Nanobody designs against a Micrococcales STAS domain-containing protein

The target, a STAS domain-containing protein from Micrococcales: MPNTVAADPTLPLPERGHVWLDESDPALLLMSGEVDVAVVEELRDRLGVESARGTDLAAALPQVRAVDMSAVTFADSSAVGLLAGLVMALQPAGERLAVRGIGPAVETLLEVTGLLPHLAVEG

The starting nanobody, numbered sequentially rather than by an antibody scheme: QVQLVESGGGLVQPGGSLRLSCAASGSISGYTVVGWYRQAPGEQRESVASMLEDFFLLYADSVKGRFTISRDNAKNTVALQMNSLKPEDTAVYYCHAVRLSRRSLRRYWGQGTQVTVSS

Predicted complex (target, then binder):
């Protein structure tokens, strides 16, 4: 059942992860909690895509320009793959994926993976 | 646990080429990131090239078009082909790998190899 109620990323989500499109802004992807392979596969299923590879997920999200990570507590390689796919999808147009609300742990992840220089970091 | 050992550094003239190699003591398959950092004297260590998820290639703007990262899983090696070298590329180059596992982020570094670009 699709949930049309906007998720509030400020609510504590103790280690449960979620990734969803904002109800009012289709360019905004929201993430919360611990974003792992199960969360990314759940996104794949909701998008009706055959693969949870970042490139295939990004192709199903062609309008996304920003990701709000303010409620993310940790991300594994599957989440990194999704972010990388979104970054790469925007490069042909010369656009940078915006990332909002990153805390120190997420910033460290983005730096050590080499994604941080390819992002537009917004407060 | 993985140990990383770099080789291939040296002295080269501007415009020259070098190929760095990083031998891993164990499998690097399944690491979230394998890549290269560099550090010039008095500078912070910076990312040069990264291979994410065995697929996505990311390069620092200063090296795009000149450097190419590659991997050979059969040999457990990661290479950095460096062409059109400039004096600004002078630095110690470090192989690194990152493993994300549950709530653990582990970084592994090689000992570094010196690259000097000077006429």
């Amino acid at each position: 059942m699709p949930n049309t109620v906007a998720a509030d990323p400020t609510l504590p989500l103790p280690e449960r992860g979620h990734v969803w499109l904002d109800e009012s802004d289709p360019a905004l992807l929201l993430m919360s909690g611990e974003v792992d392979v199960a969360v990314v596969e759940e996104l794949r299923d909701r998008l009706g895509v055959e693969s949870a590879r970042g490139t295939d997920l990004a192709a199903a999200l062609p309008q996304v320009r920003a990701v709000d990570m303010s409620a993310v507590t940790f991300a594994d390689s599957s989440a990194v793959g999704l972010l990388a796919g979104l970054v790469m999808a925007l490069q042909p147009a010369g656009e940078r994926l915006a990332v909002r609300g990153i805390g120190p742990a997420v910033e460290t992840l983005l730096e050590v993976t080499g994604l941080l220089p390819h992002l537009a970091v917004e407060g | 646990q993985v140990q990383l050992v770099e080789s291939g550094g040296g002295l080269v003239q501007p415009g020259g080429s070098l190929r760095l190699s990083c031998a891993a003591s164990g499998s690097i398959s399944g690491y979230t990131v394998v890549g290269w950092y560099r550090q010039a004297p008095g500078e912070q260590r910076e990312s040069v090239a990264s291979m994410l998820e065995d697929f996505f290639l990311l390069y620092a703007d200063s090296v795009k078009g000149r450097f190419t990262i590659s991997r050979d899983n059969a040999k457990n090696t990661v290479a950095l082909q460096m062409n059109s070298l400039k004096p600004e590329d002078t630095a110690v180059y470090y192989c690194h790998a990152v493993r994300l596992s549950r709530r653990s982020l582990r970084r592994y570094w090689g000992q570094g190899t010196q690259v000097t670009v000077s006429s």

All structures and binding changes described here are computed predictions, not laboratory measurements.

The first design makes the replacement Leu100→Gly in the binder's CDR3, where the leucine rests against the target's Asp76 and Leu109. This is predicted to leave the binder holding the target far less tightly. No reliable bound arrangement emerges, probably because glycine gives up a hydrophobic anchor and makes the loop more flexible.

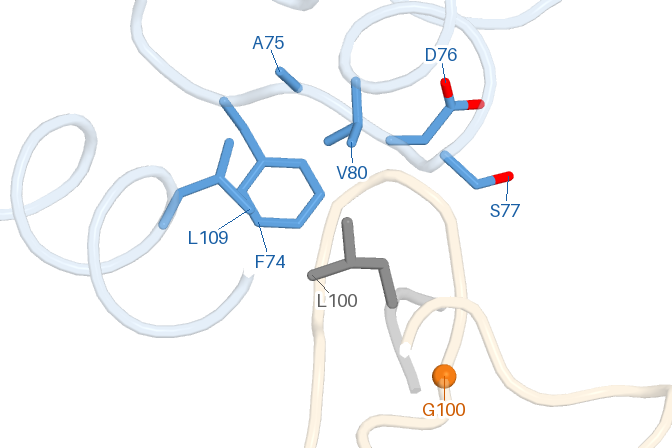
Leu100→Gly laid onto the earlier pose near the target's Asp76, Ser77 and Leu109, with the old side chain gray, the new residue orange and target residues blue. Only one of the repeated predictions is pictured each time, with dashes for its possible hydrogen bonds; the description keeps to bonds found in a majority of the models.

Still on the starting sequence, Arg102→Lys changes a CDR3 residue that only grazes the target's Phe74. The replacement preserves predicted binding. Lysine keeps the same glancing contact and the same charge, so little seems to change, and the arginine stays.

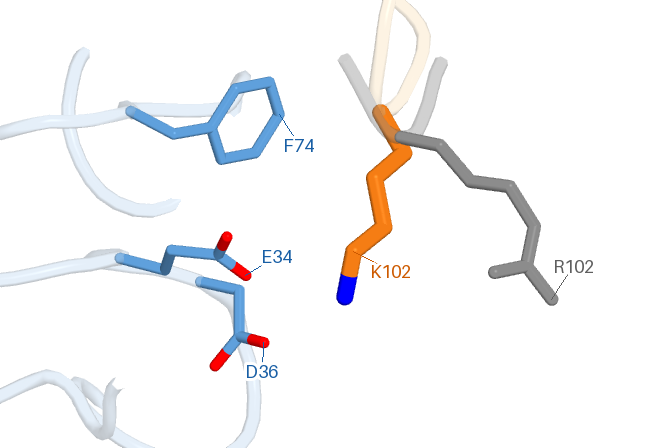
Arg102→Lys beside the target's Glu34, Asp36 and Phe74.

Four replacements come together next: Thr32→Asn in CDR1, Leu52→Val in CDR2, and Ser101→Leu and Leu105→Ile in CDR3. Thr32 lies against the target's Ser77 and Val80, Leu52 against its Val80, Thr113 and Leu115, and Leu105 against its Leu109 and Val112, while Ser101 has no stable contact. The combination favors binding in the model and becomes the working design. Asn32 and Val52 touch the target more lightly, Leu101 makes no lasting contact, and Ile105 keeps the leucine's partners. The binder's Leu100 moves from Asp76 to Ser77, and its Arg102 now forms a salt bridge with the target's Glu34 and leans on Phe74. A better-seated CDR3 may explain the gain, but no single replacement can take the credit.

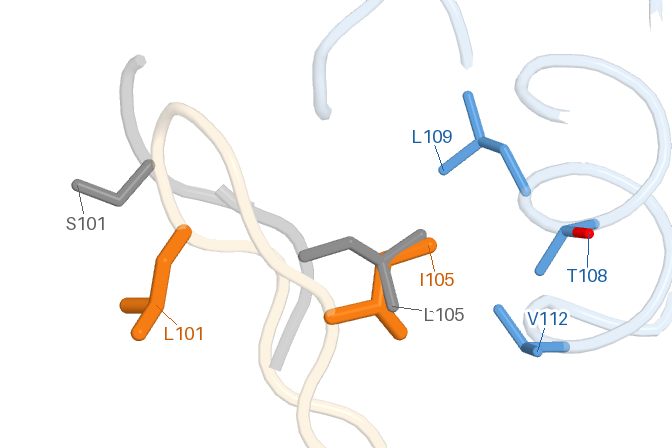
Leu105→Ile and Ser101→Leu, with the target's Thr108, Leu109 and Val112.

In CDR2, Leu57→Ile alters a residue that just brushes the target's Met88. The binder is expected to hold on about as tightly. Isoleucine brushes the same methionine, which suggests a peripheral position, and Leu57 is retained.

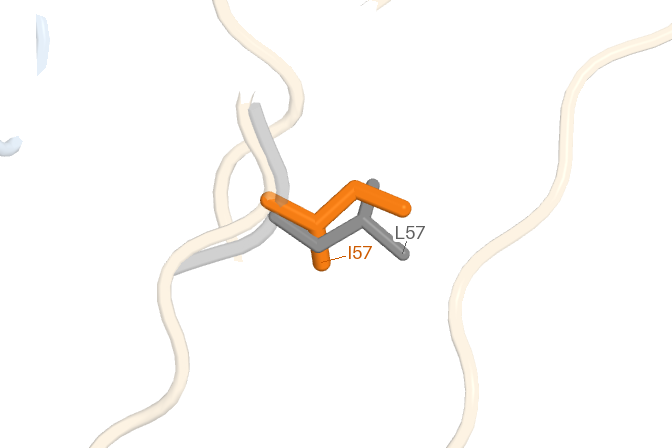
Leu57→Ile, with no target residue near enough to be drawn.

Arg103→Asp reverses the charge of a CDR3 residue that pairs with the target's Glu34 and lies against its Phe74. Built into the working design, it leaves computed binding essentially unchanged and is not adopted. Aspartate keeps neither contact, but the binder's Arg102 also reaches both partners and may make Arg103 redundant.

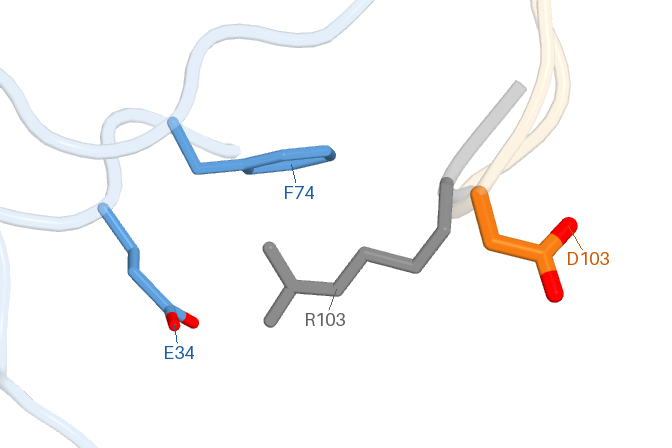
Arg103→Asp near the target's Glu34 and Phe74.

Phe56→Tyr adds a hydroxyl to a CDR2 ring lying across the target's Gly54, Thr55, Gly81, Ala84 and Gly85. The replacement favors predicted binding and joins the working design. Tyrosine hydrogen-bonds to the Gly54 backbone and trades Gly85 for Met88, while the binder's Glu53 regains a hydrogen bond to the target's Ser77. Helical glycines and alanine offer a flat bed for a ring, and the hydroxyl probably pins it there.

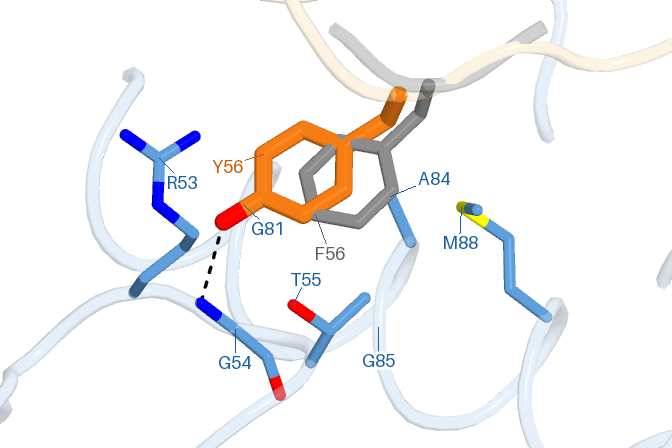
Phe56→Tyr among the target's Gly54, Thr55, Gly81, Ala84, Gly85 and Met88.

The next design combines Leu57→His, Leu58→Gln, Arg102→His and Arg107→Ala. Leu57 skims the target's Met88, and Leu58 sits against its Leu115 and His118. Arg102 engages the target's Glu34 and Phe74, and Arg107 forms a salt bridge with its Glu111 and covers Val112. The set is predicted to weaken the binder's hold and is dropped. Gln58 hydrogen-bonds to His118 but leaves Leu115, and the other three lose steady contact. The binder shifts, bringing its Phe55 onto the target's Ala84, Gly85 and Met88 and breaking the hydrogen bonds from its Glu53 and Tyr56. The lost salt bridges and hydrophobic contact plausibly contribute, though their shares cannot be separated.

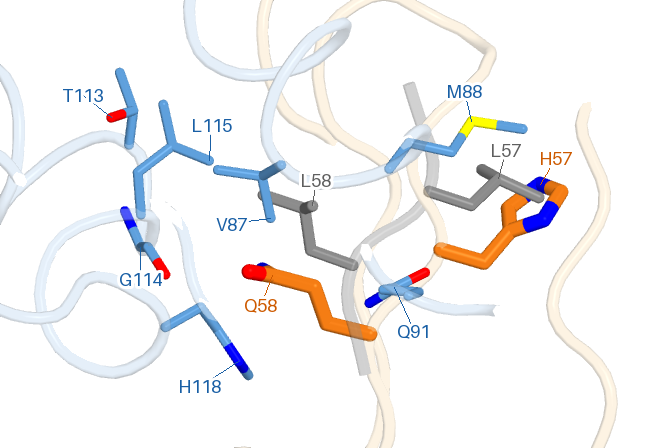
Leu58→Gln and Leu57→His near the target's Met88, Leu115 and His118.

Val98→Ala trims a CDR3 side chain that presses on the target's Val112. Introduced into the working design, it tightens modelled binding and is carried forward. Alanine hardly reaches Val112, but the binder's His96 now meets that valine and its Ser50 hydrogen-bonds to the target's Thr113 backbone. A salt bridge from the binder's Asp61 to the target's Arg96 is lost. The smaller side chain seems to let its neighbors settle closer to the helix.

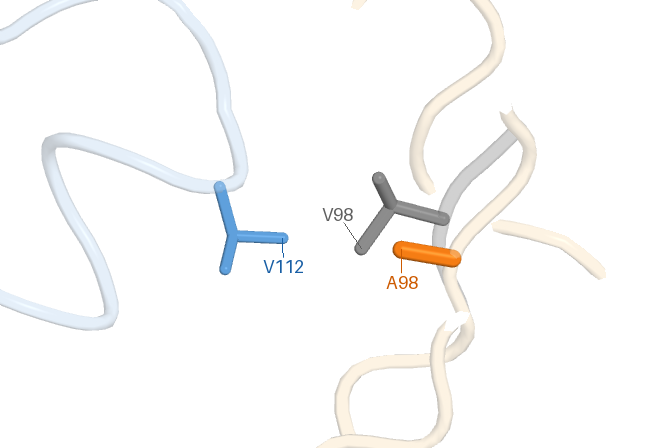
Val98→Ala beside the target's Val112.

Tyr59→Phe removes the hydroxyl from a CDR2 residue in marginal contact with the target's His118. It is neutral for predicted binding and is not kept. Phenylalanine makes the same faint contact, so the hydroxyl appears to add little.

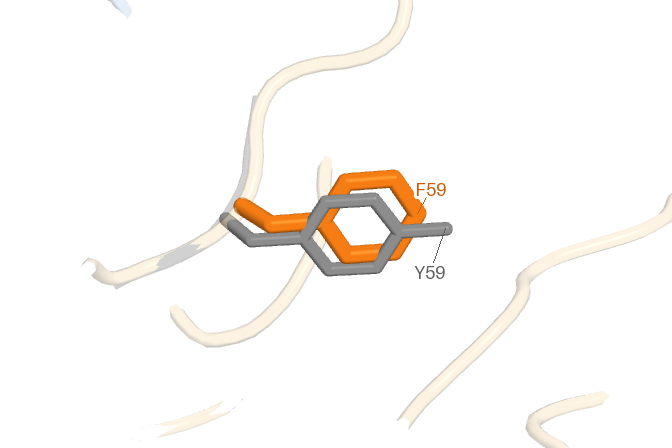
Tyr59→Phe, with no target residue within drawing range.

Leu58→Val shortens the CDR2 side chain lying against the target's Leu115 and His118. The binder is expected to grip less tightly, so leucine stays. Valine touches the target's Gly114 instead, and the binder's Ser50 and His96 lose their contacts. The position probably needs leucine's reach.

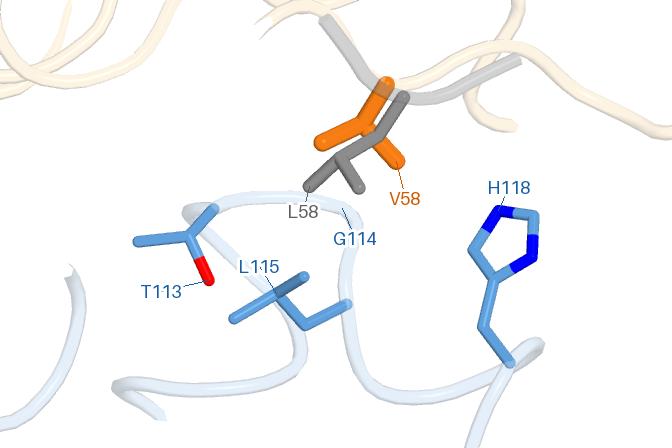
Leu58→Val near the target's Gly114, Leu115 and His118.

Tyr59→Thr replaces the ring that skims the target's His118 with a small polar side chain. Computed binding is preserved, and the working design stands. Threonine still skims His118. The binder's Tyr37 gains a hydrogen bond to the target's Glu111 and the Asp61 salt bridge to the target's Arg96 returns, with no evident net benefit.

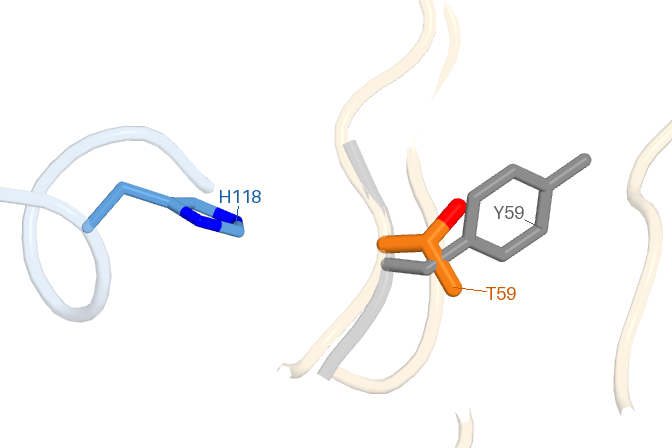
Tyr59→Thr beside the target's His118.

Tyr59→Ser goes smaller still at the same light contact with the target's His118. It too is binding-neutral in the model and is not adopted. Ser59 hydrogen-bonds to His118 through its backbone, and the binder's Tyr37 again gains the bond to the target's Glu111. Apparently the side chain here matters little.

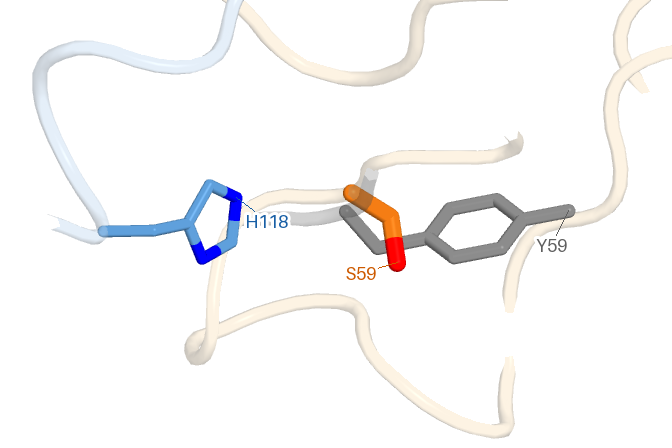
Tyr59→Ser beside the target's His118.

Leu58→Asp puts a charge where the leucine meets the target's Leu115 and His118. Predicted binding becomes far weaker, and the replacement is discarded. The model finds no dependable placement for the binder. Aspartate is short and costly to strip of water, which likely suits this partly hydrophobic patch even less than valine does.

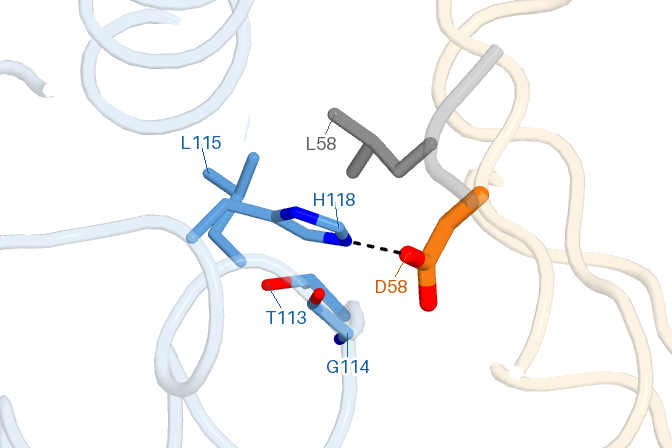
Leu58→Asp with the target's Thr113, Gly114, Leu115 and His118.

His96→Trp enlarges a residue at the base of CDR3 that contacts the target's Val112. Placed in the working design, it greatly loosens predicted binding, so histidine stays. Tryptophan touches both Val112 and Thr113, so lost contact is not the explanation. Its bulk may keep the two surfaces from seating properly.

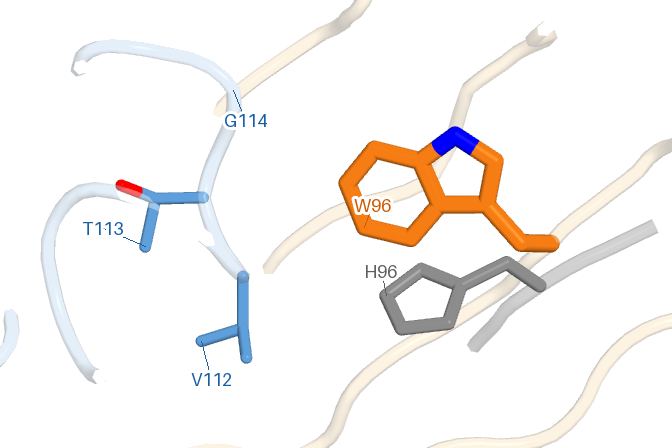
His96→Trp against the target's Val112, Thr113 and Gly114.

Another design makes Ser50→Gly, Phe55→Thr and Tyr56→Arg in CDR2 together with Ala98→Lys in CDR3. Ser50 bonds to the target's Thr113 backbone, Phe55 leans on its Arg53, Tyr56 spans its Gly54, Gly81, Ala84 and Met88, and Ala98 grazes its Val112. The combination strongly disfavors modelled binding and is set aside. The binder docks differently, with Gly50 and Thr55 making no steady contact. Arg56 bonds to the backbone of the target's Glu111 and Val112, and Lys98 pairs with its Glu107 and Glu111 and touches Thr108. These polar contacts seem a poor exchange for the original fit, though no one replacement can be blamed.

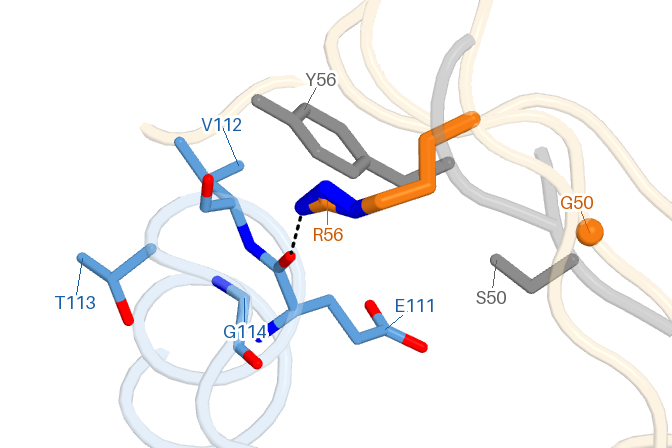
Tyr56→Arg and Ser50→Gly near the target's Glu111, Val112 and Thr113, with the old binder laid onto the new pose.

Tyr56→His changes the ring that bonds to the target's Gly54 backbone and covers its Gly81, Ala84 and Met88. The binder is predicted to bind less tightly, and tyrosine remains. Histidine keeps the hydrogen bond and most contacts but misses Met88, while the binder's Asn32 settles against the target's Ser77. Since phenylalanine also trails tyrosine, the site appears to want both a large ring and a hydrogen-bond donor.

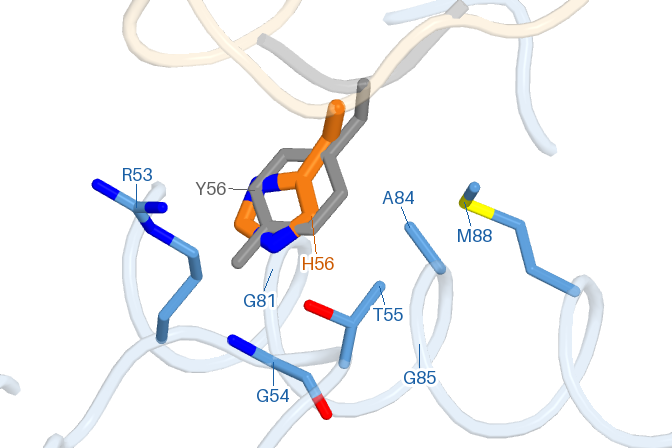
Tyr56→His among the target's Gly54, Gly81, Ala84 and Met88.

Arg107→Ile changes the CDR3 residue that pairs with the target's Glu111 and covers its Val112. It loosens computed binding and is not carried forward. Isoleucine still meets Val112, but the salt bridge goes, as does the binder's His96 contact with that valine. Arginine probably fits because it offers both an aliphatic stem and a charged tip.

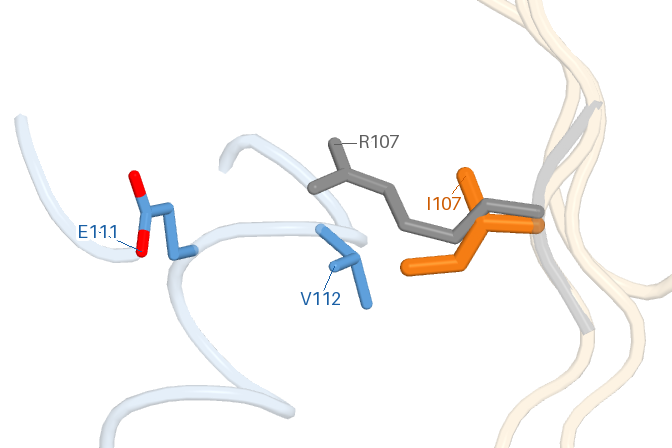
Arg107→Ile beside the target's Glu111 and Val112.

Val52→Thr swaps a methyl for a hydroxyl in a CDR2 residue resting on the target's Thr113. The replacement strongly disfavors predicted binding and is dropped. Threonine makes no stable contact, and the binder's Glu53 and Phe55 lose their packing against the target's Ser77 and Arg53. Valine and threonine are nearly the same shape, so polarity is the likely cause.

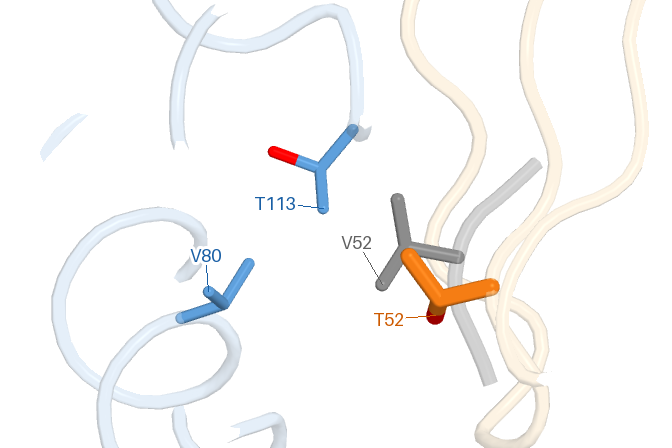
Val52→Thr near the target's Val80 and Thr113.

The best design overall carries Thr32→Asn, Leu52→Val, Phe56→Tyr, Val98→Ala, Ser101→Leu and Leu105→Ile. It is predicted to bind far better than the start, through a confidently modelled interface.

Its sequence: QVQLVESGGGLVQPGGSLRLSCAASGSISGYNVVGWYRQAPGEQRESVASMVEDFYLLYADSVKGRFTISRDNAKNTVALQMNSLKPEDTAVYYCHAARLLRRSIRRYWGQGTQVTVSS

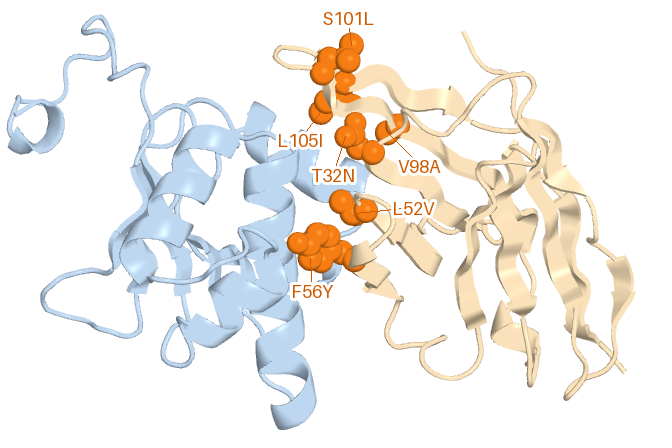
The final complex, with the target pale blue, the binder pale orange and the side chains that differ from the start as orange spheres.

The predictions favor a binder that covers the target's Leu109, Val112, Thr113 and Leu115 with nonpolar side chains of well-matched size. On the binder, that means leucine at 58 and 100 and valine rather than threonine at 52, with Val33 and Ile105 also in contact. Near the target's Val112, they prefer alanine to valine at binder position 98 and histidine to tryptophan at 96. They favor tyrosine at 56, lying on the target's Gly81, Ala84 and Met88 and bonding to the Gly54 backbone, and arginine at 107 to pair with the target's Glu111. The binder's Tyr37, Ser50 and Glu53 add hydrogen bonds and its Arg102 meets the target's Glu34 and Asp36, though none of these is shown individually to be essential. Binder positions 57, 59 and 103 tolerate the single replacements tried. The predictions argue against glycine at 100, a shortened or charged residue at 58, a polar one at 52, a smaller ring at 56, extra bulk at 96 and losing the positive charge at 107.